# Designing a minibinder against a Pandoravirus DUF2283 protein

A glutamate projects from a strand of the Pandoravirus DUF2283 domain-containing protein, its negative charge set among valine, leucine and phenylalanine side chains. This mixed surface is the site for a 70-residue helical minibinder. All structures and binding outcomes here are computed predictions, not measurements.

Target: MDFGPIWQHFGGAERTPLKEKQVPVMQAAEPQAQPSETKLEKWRDVELRYSGDVDIVVVYMTRAAPGLIAESVPLDYDEADLFMDVDDQNRVVAIEFLDASQIFACHFFDDALTLDDKEPLCMGCSCDVSSDELLLSFVETRRLGQKEHRLETDVIALVDARNRITGIRFTRASEVISKVD

Starting binder: KKRRQLMRKLRAIAIKALKKNGLIEIYDEYKFPIYGILKKIISDNSDDSIEEIAEKAREKINEFIKKVKQ

Modelled complex:
């Protein structure tokens, strides 16, 4: 068990609670991902959506009312184009990952075991109140990357030895993440 | 690479067009369709210059915005 927990384990430390059958494509030989849009993971207010048609993951930090995004800006990442969607107070609403299947350490097909040397998405979210940090993981904790790539002042990608994204760490999380009810 | 440079440029065009029309708030609902439009423009016009592709993107995004406003 990791050391998240000065202010909360997400109430029972849910680890990718959804193995959504809404992602029906399980064939290893099938090159096409799901049609339009697939909701792969839901944590409390954090949600990951993947579209195979464009090969883009969007991770939403908040699911408050639609229309929160006031601006979308590029992040500093050499391996692919990443974007940060912010509200009118410049707080993070979502992070967009283009070419997601090439840069994530996991795959996004539900119910698949290992596909193309990648394990399935395993969403985790932990908060450390004493340091005001939030860690999103996309793989099991033991597989989190040891290498950090700073995307923005308060947004850090955790990258494994193969330069694949395993998680995102936010510093000053209570200040930089959007909190619209 | 040319494809990534194009996607960054076309995305900036789309975001600018949404902001200019007071529609940035709908981006969250339509981002995947918008990315689909941009990806298709790049794929269909791979022999065109960056500037020519950008102009086609402005046209297609403006058509999309008009459709959404209706």
């Amino acid at each position: 068990m990791d050391f998240g927990p000065i202010w909360q384990h997400f109430g029972g430390a849910e680890r990718t609670p959804l193995k959504e059958k809404q992602v029906p494509v399980m064939q290893a030989a099938e090159p096409q991902a799901q049609p339009s849009e697939t909701k792969l993971e839901k944590w409390r207010d954090v949600e990951l959506r993947y579209s195979g048609d464009v090969d883009i993951v969007v991770v939403y930090m908040t699911r408050a009312a639609p229309g929160l995004i006031a601006e979308s800006v590029p992040l500093d990442y050499d391996e692919a184009d990443l974007f940060m969607d912010v509200d009118d107070q410049n707080r993070v609403v979502a992070i967009e990952f283009l070419d997601a299947s090439q840069i994530f350490a996991c795959h996004f097909f539900d119910d698949a075991l290992t596909l193309d040397d990648k394990e399935p998405l395993c969403m985790g979210c932990s908060c450390d109140v004493s340091s005001d940090e939030l860690l999103l993981s996309f793989v099991e904790t033991r597989r989190l990357g040891q290498k950090e790539h700073r995307l923005e002042t308060d947004v850090i990608a955790l990258v494994d030895a193969r330069n694949r994204i395993t998680g995102i760490r936010f510093t000053r999380a209570s200040e930089v993440i959007s909190k619209v009810d | 690479k040319k494809r990534r440079q194009l996607m960054r440029k076309l995305r900036a065009i789309a975001i600018k067009a949404l902001k200019k029309n007071g529609l940035i708030e709908i981006y969250d609902e339509y981002k995947f369709p918008i990315y689909g439009i941009l990806k298709k423009i790049i794929s269909d016009n791979s022999d065109d210059s960056i500037e020519e592709i950008a102009e086609k993107a402005r046209e297609k995004i403006n058509e999309f915005i008009k459709k959404v406003k209706q």

That glutamate is the target's E96. At the start it meets R11 on the binder's first helix and Y27, K31 and Y35 on its second. Binder R4 and R8 face an acidic target loop, D78 to D81, while binder F32 lies against the strands. Each variant edits the running best, initially this design.

Variant 1. Would I15V+Y27F be considered an affinity-maturing change? Result: No, it erodes predicted affinity. On helix 2, F27 still touches target E96 but lacks the hydroxyl that hydrogen-bonds to it, and contact with target I69 goes too. On helix 1, the shorter V15 gives up a faint contact with target E71 and S72. The missing hydrogen bond is a plausible cause, though neither edit is isolated.

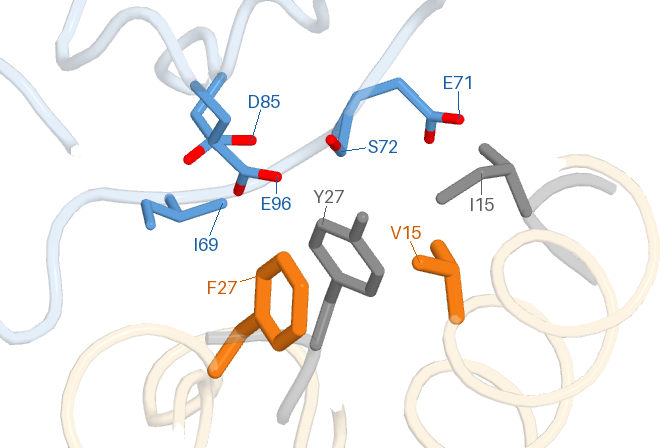
Y27F and I15V near target I69, E71, S72 and E96, with old side chains gray, new ones orange and target residues blue. These views use one predicted model apiece and draw its polar contacts as dashes; some don't hold up in repeat predictions, and the text doesn't count them.

Variant 2. True or false: R8M+D28M and the running best bind about equally? Result: False; the variant is predicted to bind worse. M8 trades a salt bridge with target D81 for contact with target F83. M28 stays against target Y60 and I69, but its hydrogen bond to Y60 now involves backbone. Methionine's oily contacts may not repay the polar interactions removed.

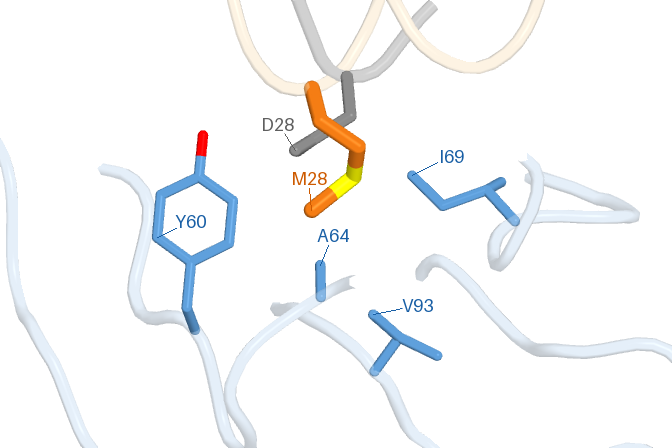
D28M beside target Y60, A64 and I69.

Variant 3. Is K9L+E25Y tolerated without loss of affinity? Result: Yes, and predicted affinity even improves. Position 9, on helix 1, has no lasting target contact as lysine or leucine. Position 25, on helix 2, rests on target loop residue G67 both before and after. The contacts do not explain the gain. Both edits carry forward into the new running best.

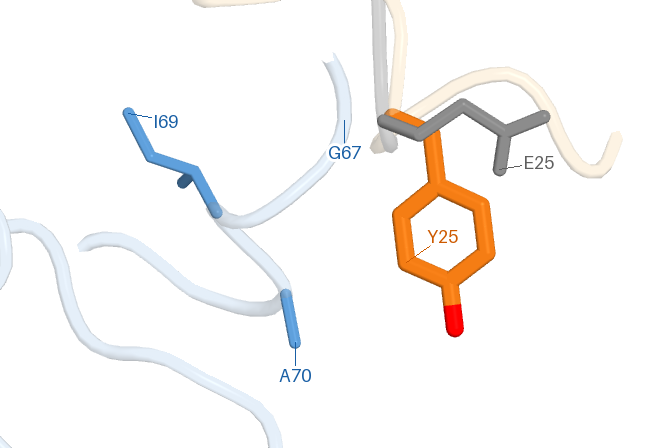
E25Y beside target G67, I69 and A70.

Variant 4. Would R8E+Y25L mature affinity? Result: No, predicted affinity erodes sharply. E8 puts a negative charge beside target D81, where arginine offers a salt bridge, so repulsion is a likely contributor. L25 exchanges packing against target G67 for a hydrogen bond between backbones. Binder R4, K19 and I24 also lose packing, although M7 and K39 pick up contacts.

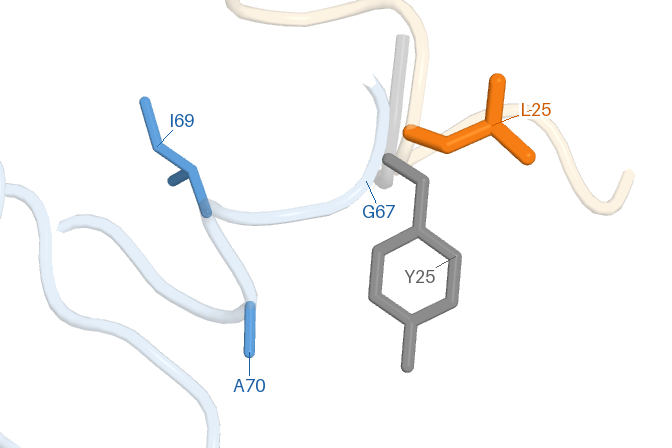
Y25L with target G67, I69 and A70.

Variant 5. True or false: Y27K+K31I binds about as well as the running best? Result: False; modelled binding is weaker. K27 keeps none of tyrosine's contacts with target I69 and E96. Uncharged I31 cannot form lysine's salt bridges to target D85 and E96, and only grazes the surface. The binder shifts, perhaps because both edits loosen its hold on the same acidic patch.

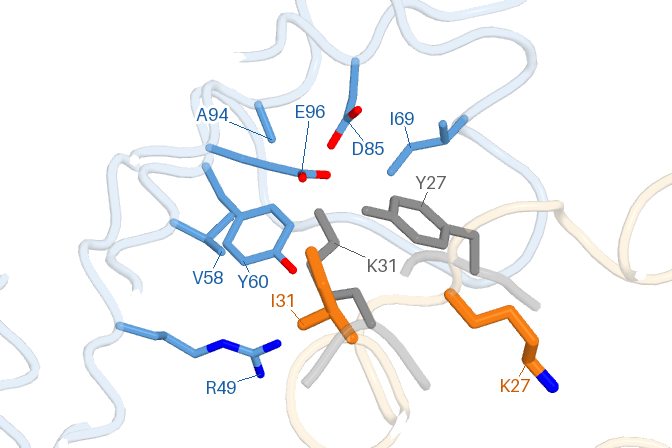
K31I and Y27K among target V58, Y60, I69, D85 and E96.

Variant 6. Is Y25E+K31Y tolerated without loss of affinity? Result: No, much of the predicted affinity is lost. Y31 lies against target V58, D85 and E96 and hydrogen-bonds to D85, but the salt bridges disappear. Position 25 returns to its original glutamate, still on target G67. A bulky neutral ring may suit the acidic pair poorly, though the reversion could share the blame.

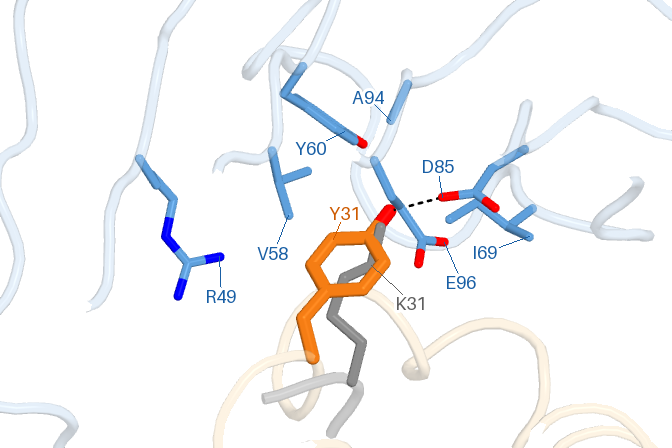
K31Y facing target V58, D85 and E96.

Variant 7. Would Y25F+F32M count as affinity maturation? Result: No, computed affinity falls. F25 stays on target G67 and adds a backbone hydrogen bond. M32 keeps target S51, I56 and V58 as neighbours while exchanging R49 for W7. A flat, rigid ring may cover these strands better than a flexible methionine, but the effect of position 32 is not separated from that of 25.

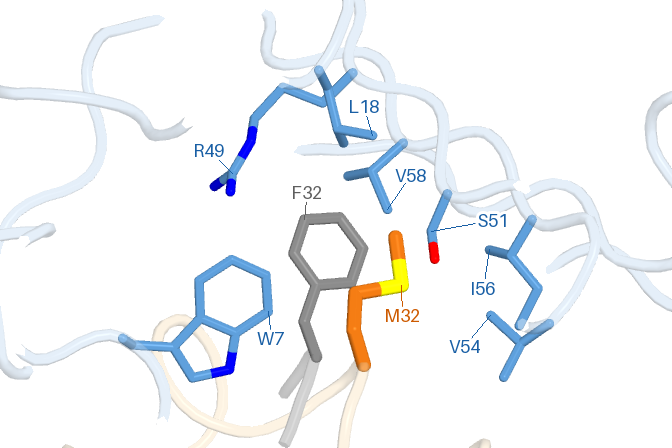
F32M with target W7, R49, S51, I56 and V58.

Variant 8. True or false: K31Y+Y35S leaves binding about the same? Result: False; the variant is predicted to bind far worse. Binder Y35 covers target V54, I56 and L98 and hydrogen-bonds to E96, whereas the small serine just brushes I56. Y31 hydrogen-bonds to E96 but forfeits the salt bridges. The binder moves, and its R8 loses the bridge to target D81. Removing hydrophobic cover and charge pairing together probably unsettles the interface.

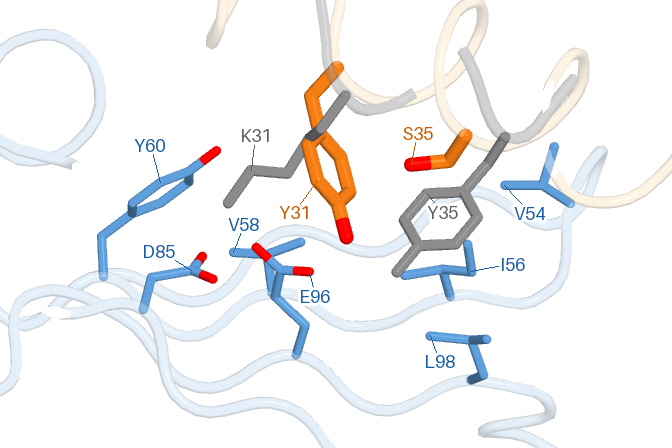
K31Y and Y35S over target V54, I56, D85, E96 and L98.

Variant 9. Can the binder take R11Y+D28R without losing affinity? Result: No, predicted binding is far worse. In the running best, R11 bridges to target D85 and E96 and contacts S72 and F83, while D28 hydrogen-bonds to target Y60. The variant cannot be placed reliably, so its contacts are unknown. A broad ring at 11, or a longer and oppositely charged residue at 28, might not fit.

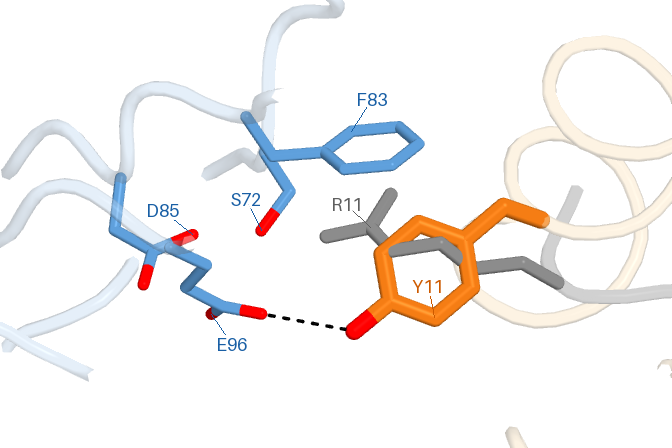
R11Y near target S72, F83, D85 and E96.

Variant 10. Would R11L+V68I be an affinity-maturing change? Result: Yes, predicted affinity rises. L11 gives up the salt bridges to target D85 and E96 and the hydrogen bond to S72, keeping only F83. Binder M7 and R8 now also settle against F83, and R8 reaches target P74. Position 68, on helix 3, stays off the interface. A snugger hydrophobic cluster may outweigh the lost polar contacts, though the gain belongs to the pair. Both edits join the running best.

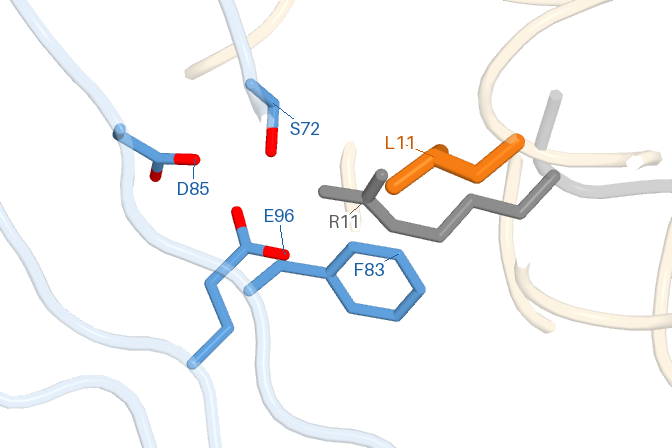
R11L near target S72, F83, D85 and E96.

Variant 11. True or false: R4K+P33E and the running best bind about equally? Result: True, about equally in the prediction. Binder R4 lies along target D78 to D81 and hydrogen-bonds to the D78 backbone, while K4 only skims that loop. Position 33 makes no regular contact either way. R4's close fit seems dispensable, at least with a positive charge retained. Neither edit is kept.

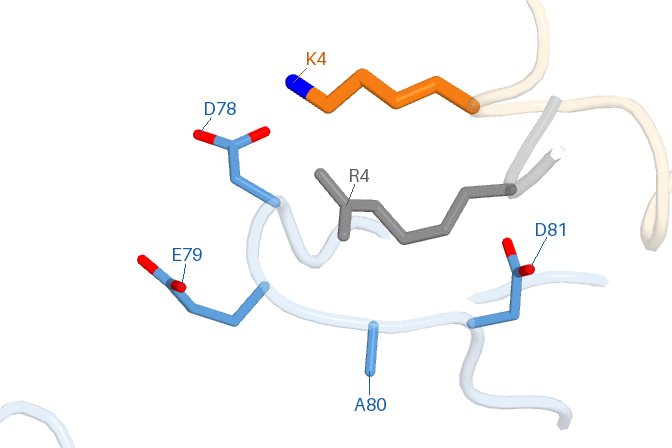
R4K beside target D78, E79, A80 and D81.

Variant 12. Is I15Q+K31V tolerated without loss of affinity? Result: Yes, with predicted affinity about unchanged. The amide of Q15 adds hydrogen bonding to the side chain and backbone of target S72. V31 loses the salt bridges to target D85 and E96, and the binder repositions, with its D28 now bonding to the backbone of target G67. The new bonds may offset the loss, or K31's charge may be less than essential. The running best stands.

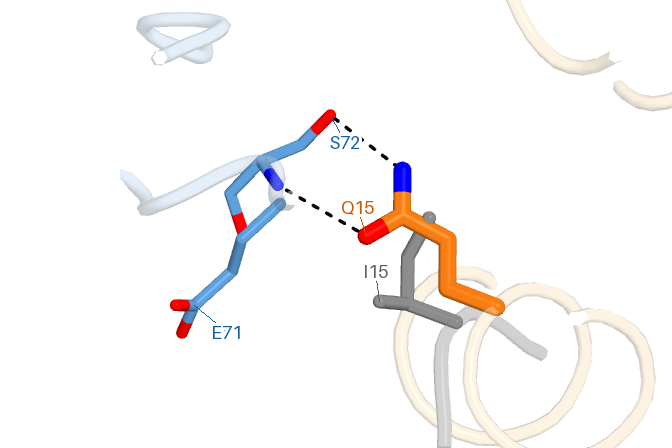
I15Q next to target E71 and S72.

Variant 13. Would R4K+I15Q mature affinity? Result: No, predicted affinity stays flat. Q15 again hydrogen-bonds to target S72, while K4 retains just a glancing contact with target D81. The binder also loses K19's salt bridge to target E71, as in the previous variant, and I24's contact with target A70. Glutamine may simply trade one polar interaction for another. Neither edit carries forward.

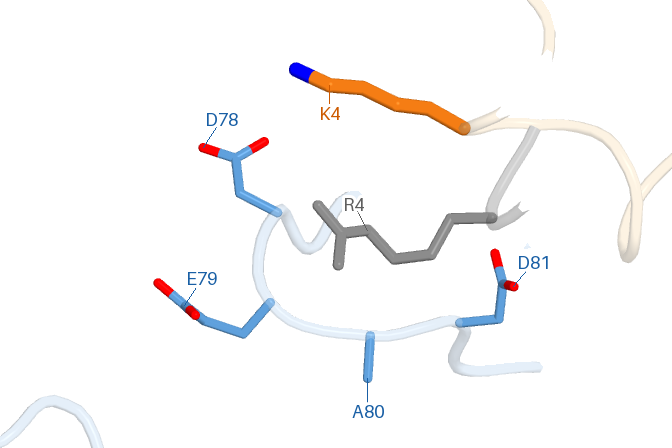
R4K against the target loop from D78 to D81.

Variant 14. True or false: A17V+I24M binds about as well as the running best? Result: True, modelled binding is similar. The longer M24 touches target I69 as well as A70, while position 17 stays out of contact. Elsewhere, binder K39 loses its hydrogen bond to the backbone of target V54. Either hydrophobic side chain appears to serve at 24, and the running best is unchanged.

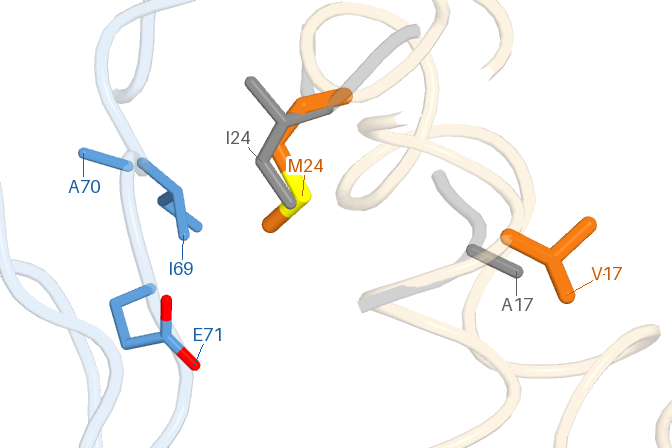
I24M and A17V with target I69, A70 and E71.

Variant 15. Can the binder take R8H+Y27W without losing affinity? Result: No, predicted affinity drops steeply. H8 still touches target P74 and F83 but loses the salt bridge to D81 and the hydrogen bond to the Y77 backbone. W27 keeps a hydrogen bond to target E96 and adds one to D85. Suspicion therefore falls on the shorter, mostly neutral histidine, although tryptophan's bulk may also cost something.

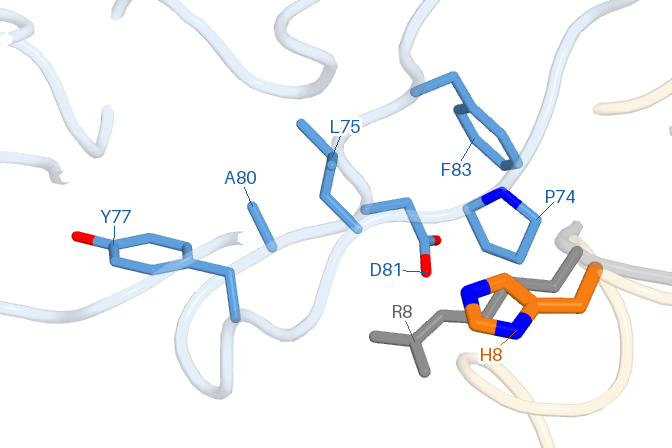
R8H among target P74, Y77, D81 and F83.

Variant 16. Would Y25M+Y27K count as affinity maturation? Result: No, it severely erodes predicted affinity. In the running best, Y25 only brushes target P66 and G67, whereas Y27 rests on target E96 and hydrogen-bonds to it. No dependable arrangement emerges for the variant. Both variants with K27 fare poorly, suggesting that a positive charge cannot replace this tyrosine, even near an acid.

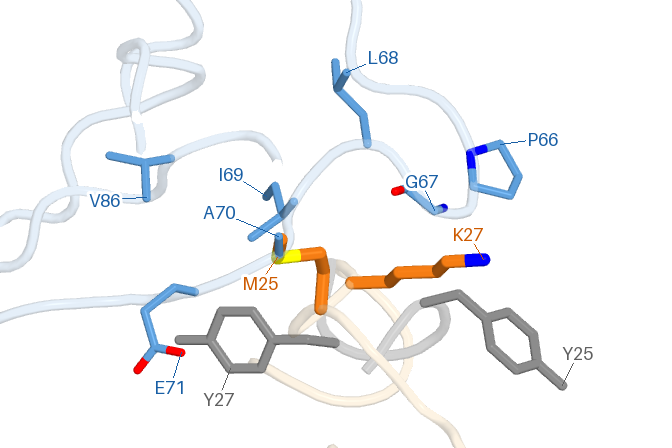
Y27K and Y25M laid onto the earlier design's pose, near target P66, G67, I69 and E71.

Variant 17. True or false: R8Y+K31Y leaves binding about the same? Result: False; it is expected to bind far worse. The edits remove the charges that pair position 8 with target D81 and position 31 with target D85 and E96. The modelled placement is too uncertain to show what the tyrosines do. Losing charge pairing on both helices while adding bulk is a reasonable explanation.

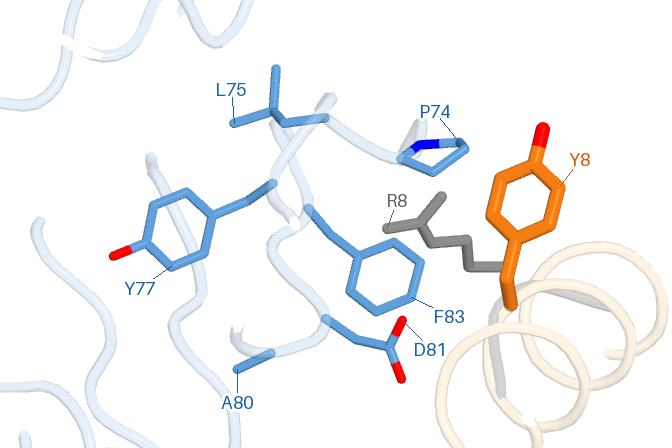
R8Y laid onto the earlier design's pose, beside target P74, Y77, D81 and F83.

Variant 18. Is M7I+D28S tolerated without loss of affinity? Result: No, the predicted loss is large. Binder M7 lies on target F83 and L98, and D28 sits against target Y60 and I69, hydrogen-bonding to Y60. Branched isoleucine might fit poorly, or serine might fall short of Y60, but without a trustworthy model of this complex both ideas remain guesses.

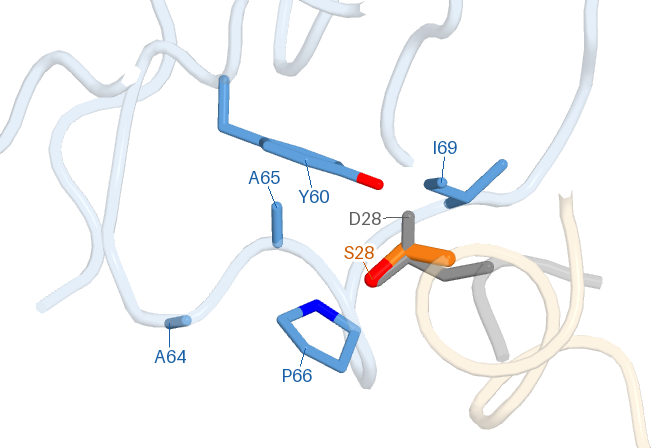
D28S near target Y60, A64, P66 and I69.

The overall best is variant 10, which carries K9L+R11L+E25Y+V68I and is predicted to bind far better than the start.

Final binder: KKRRQLMRLLLAIAIKALKKNGLIYIYDEYKFPIYGILKKIISDNSDDSIEEIAEKAREKINEFIKKIKQ

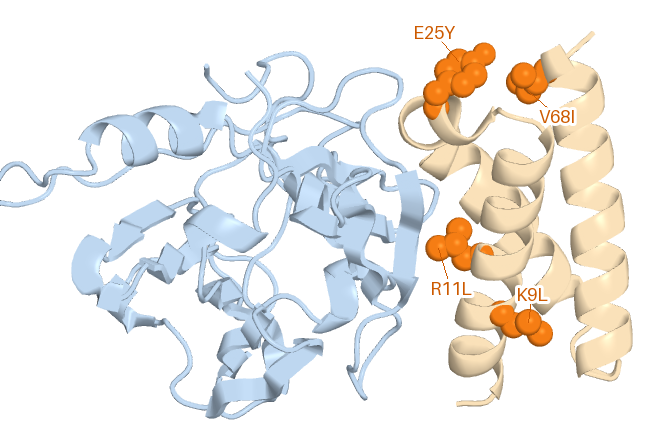
The final complex, with the target pale blue, the binder pale orange and side chains that differ from the start as orange spheres.

What does this target want? On the binder's first helix, the predictions favor hydrophobic M7 and L11 around target F83, with an arginine at 8 that both joins this cluster and pairs with target D81. On the second helix, they favor tyrosines at 27 and 35 that hydrogen-bond to target E96, aspartate at 28 for target Y60, and the rings of F32 and Y35 over the hydrophobic strand residues. Lysine at 31 suits target D85 and E96, although valine passes when accompanied by Q15. Binder positions 4, 15 and 24 appear more forgiving.

The predictions argue against replacing binder R8, especially with an acid, against tyrosine at 31 or lysine at 27, and against giving up D28 or the rings at 32 and 35. Because the edits come in pairs, each of these preferences is an inference. Together they favor close hydrophobic packing with well-placed charges over a salt bridge at every opportunity.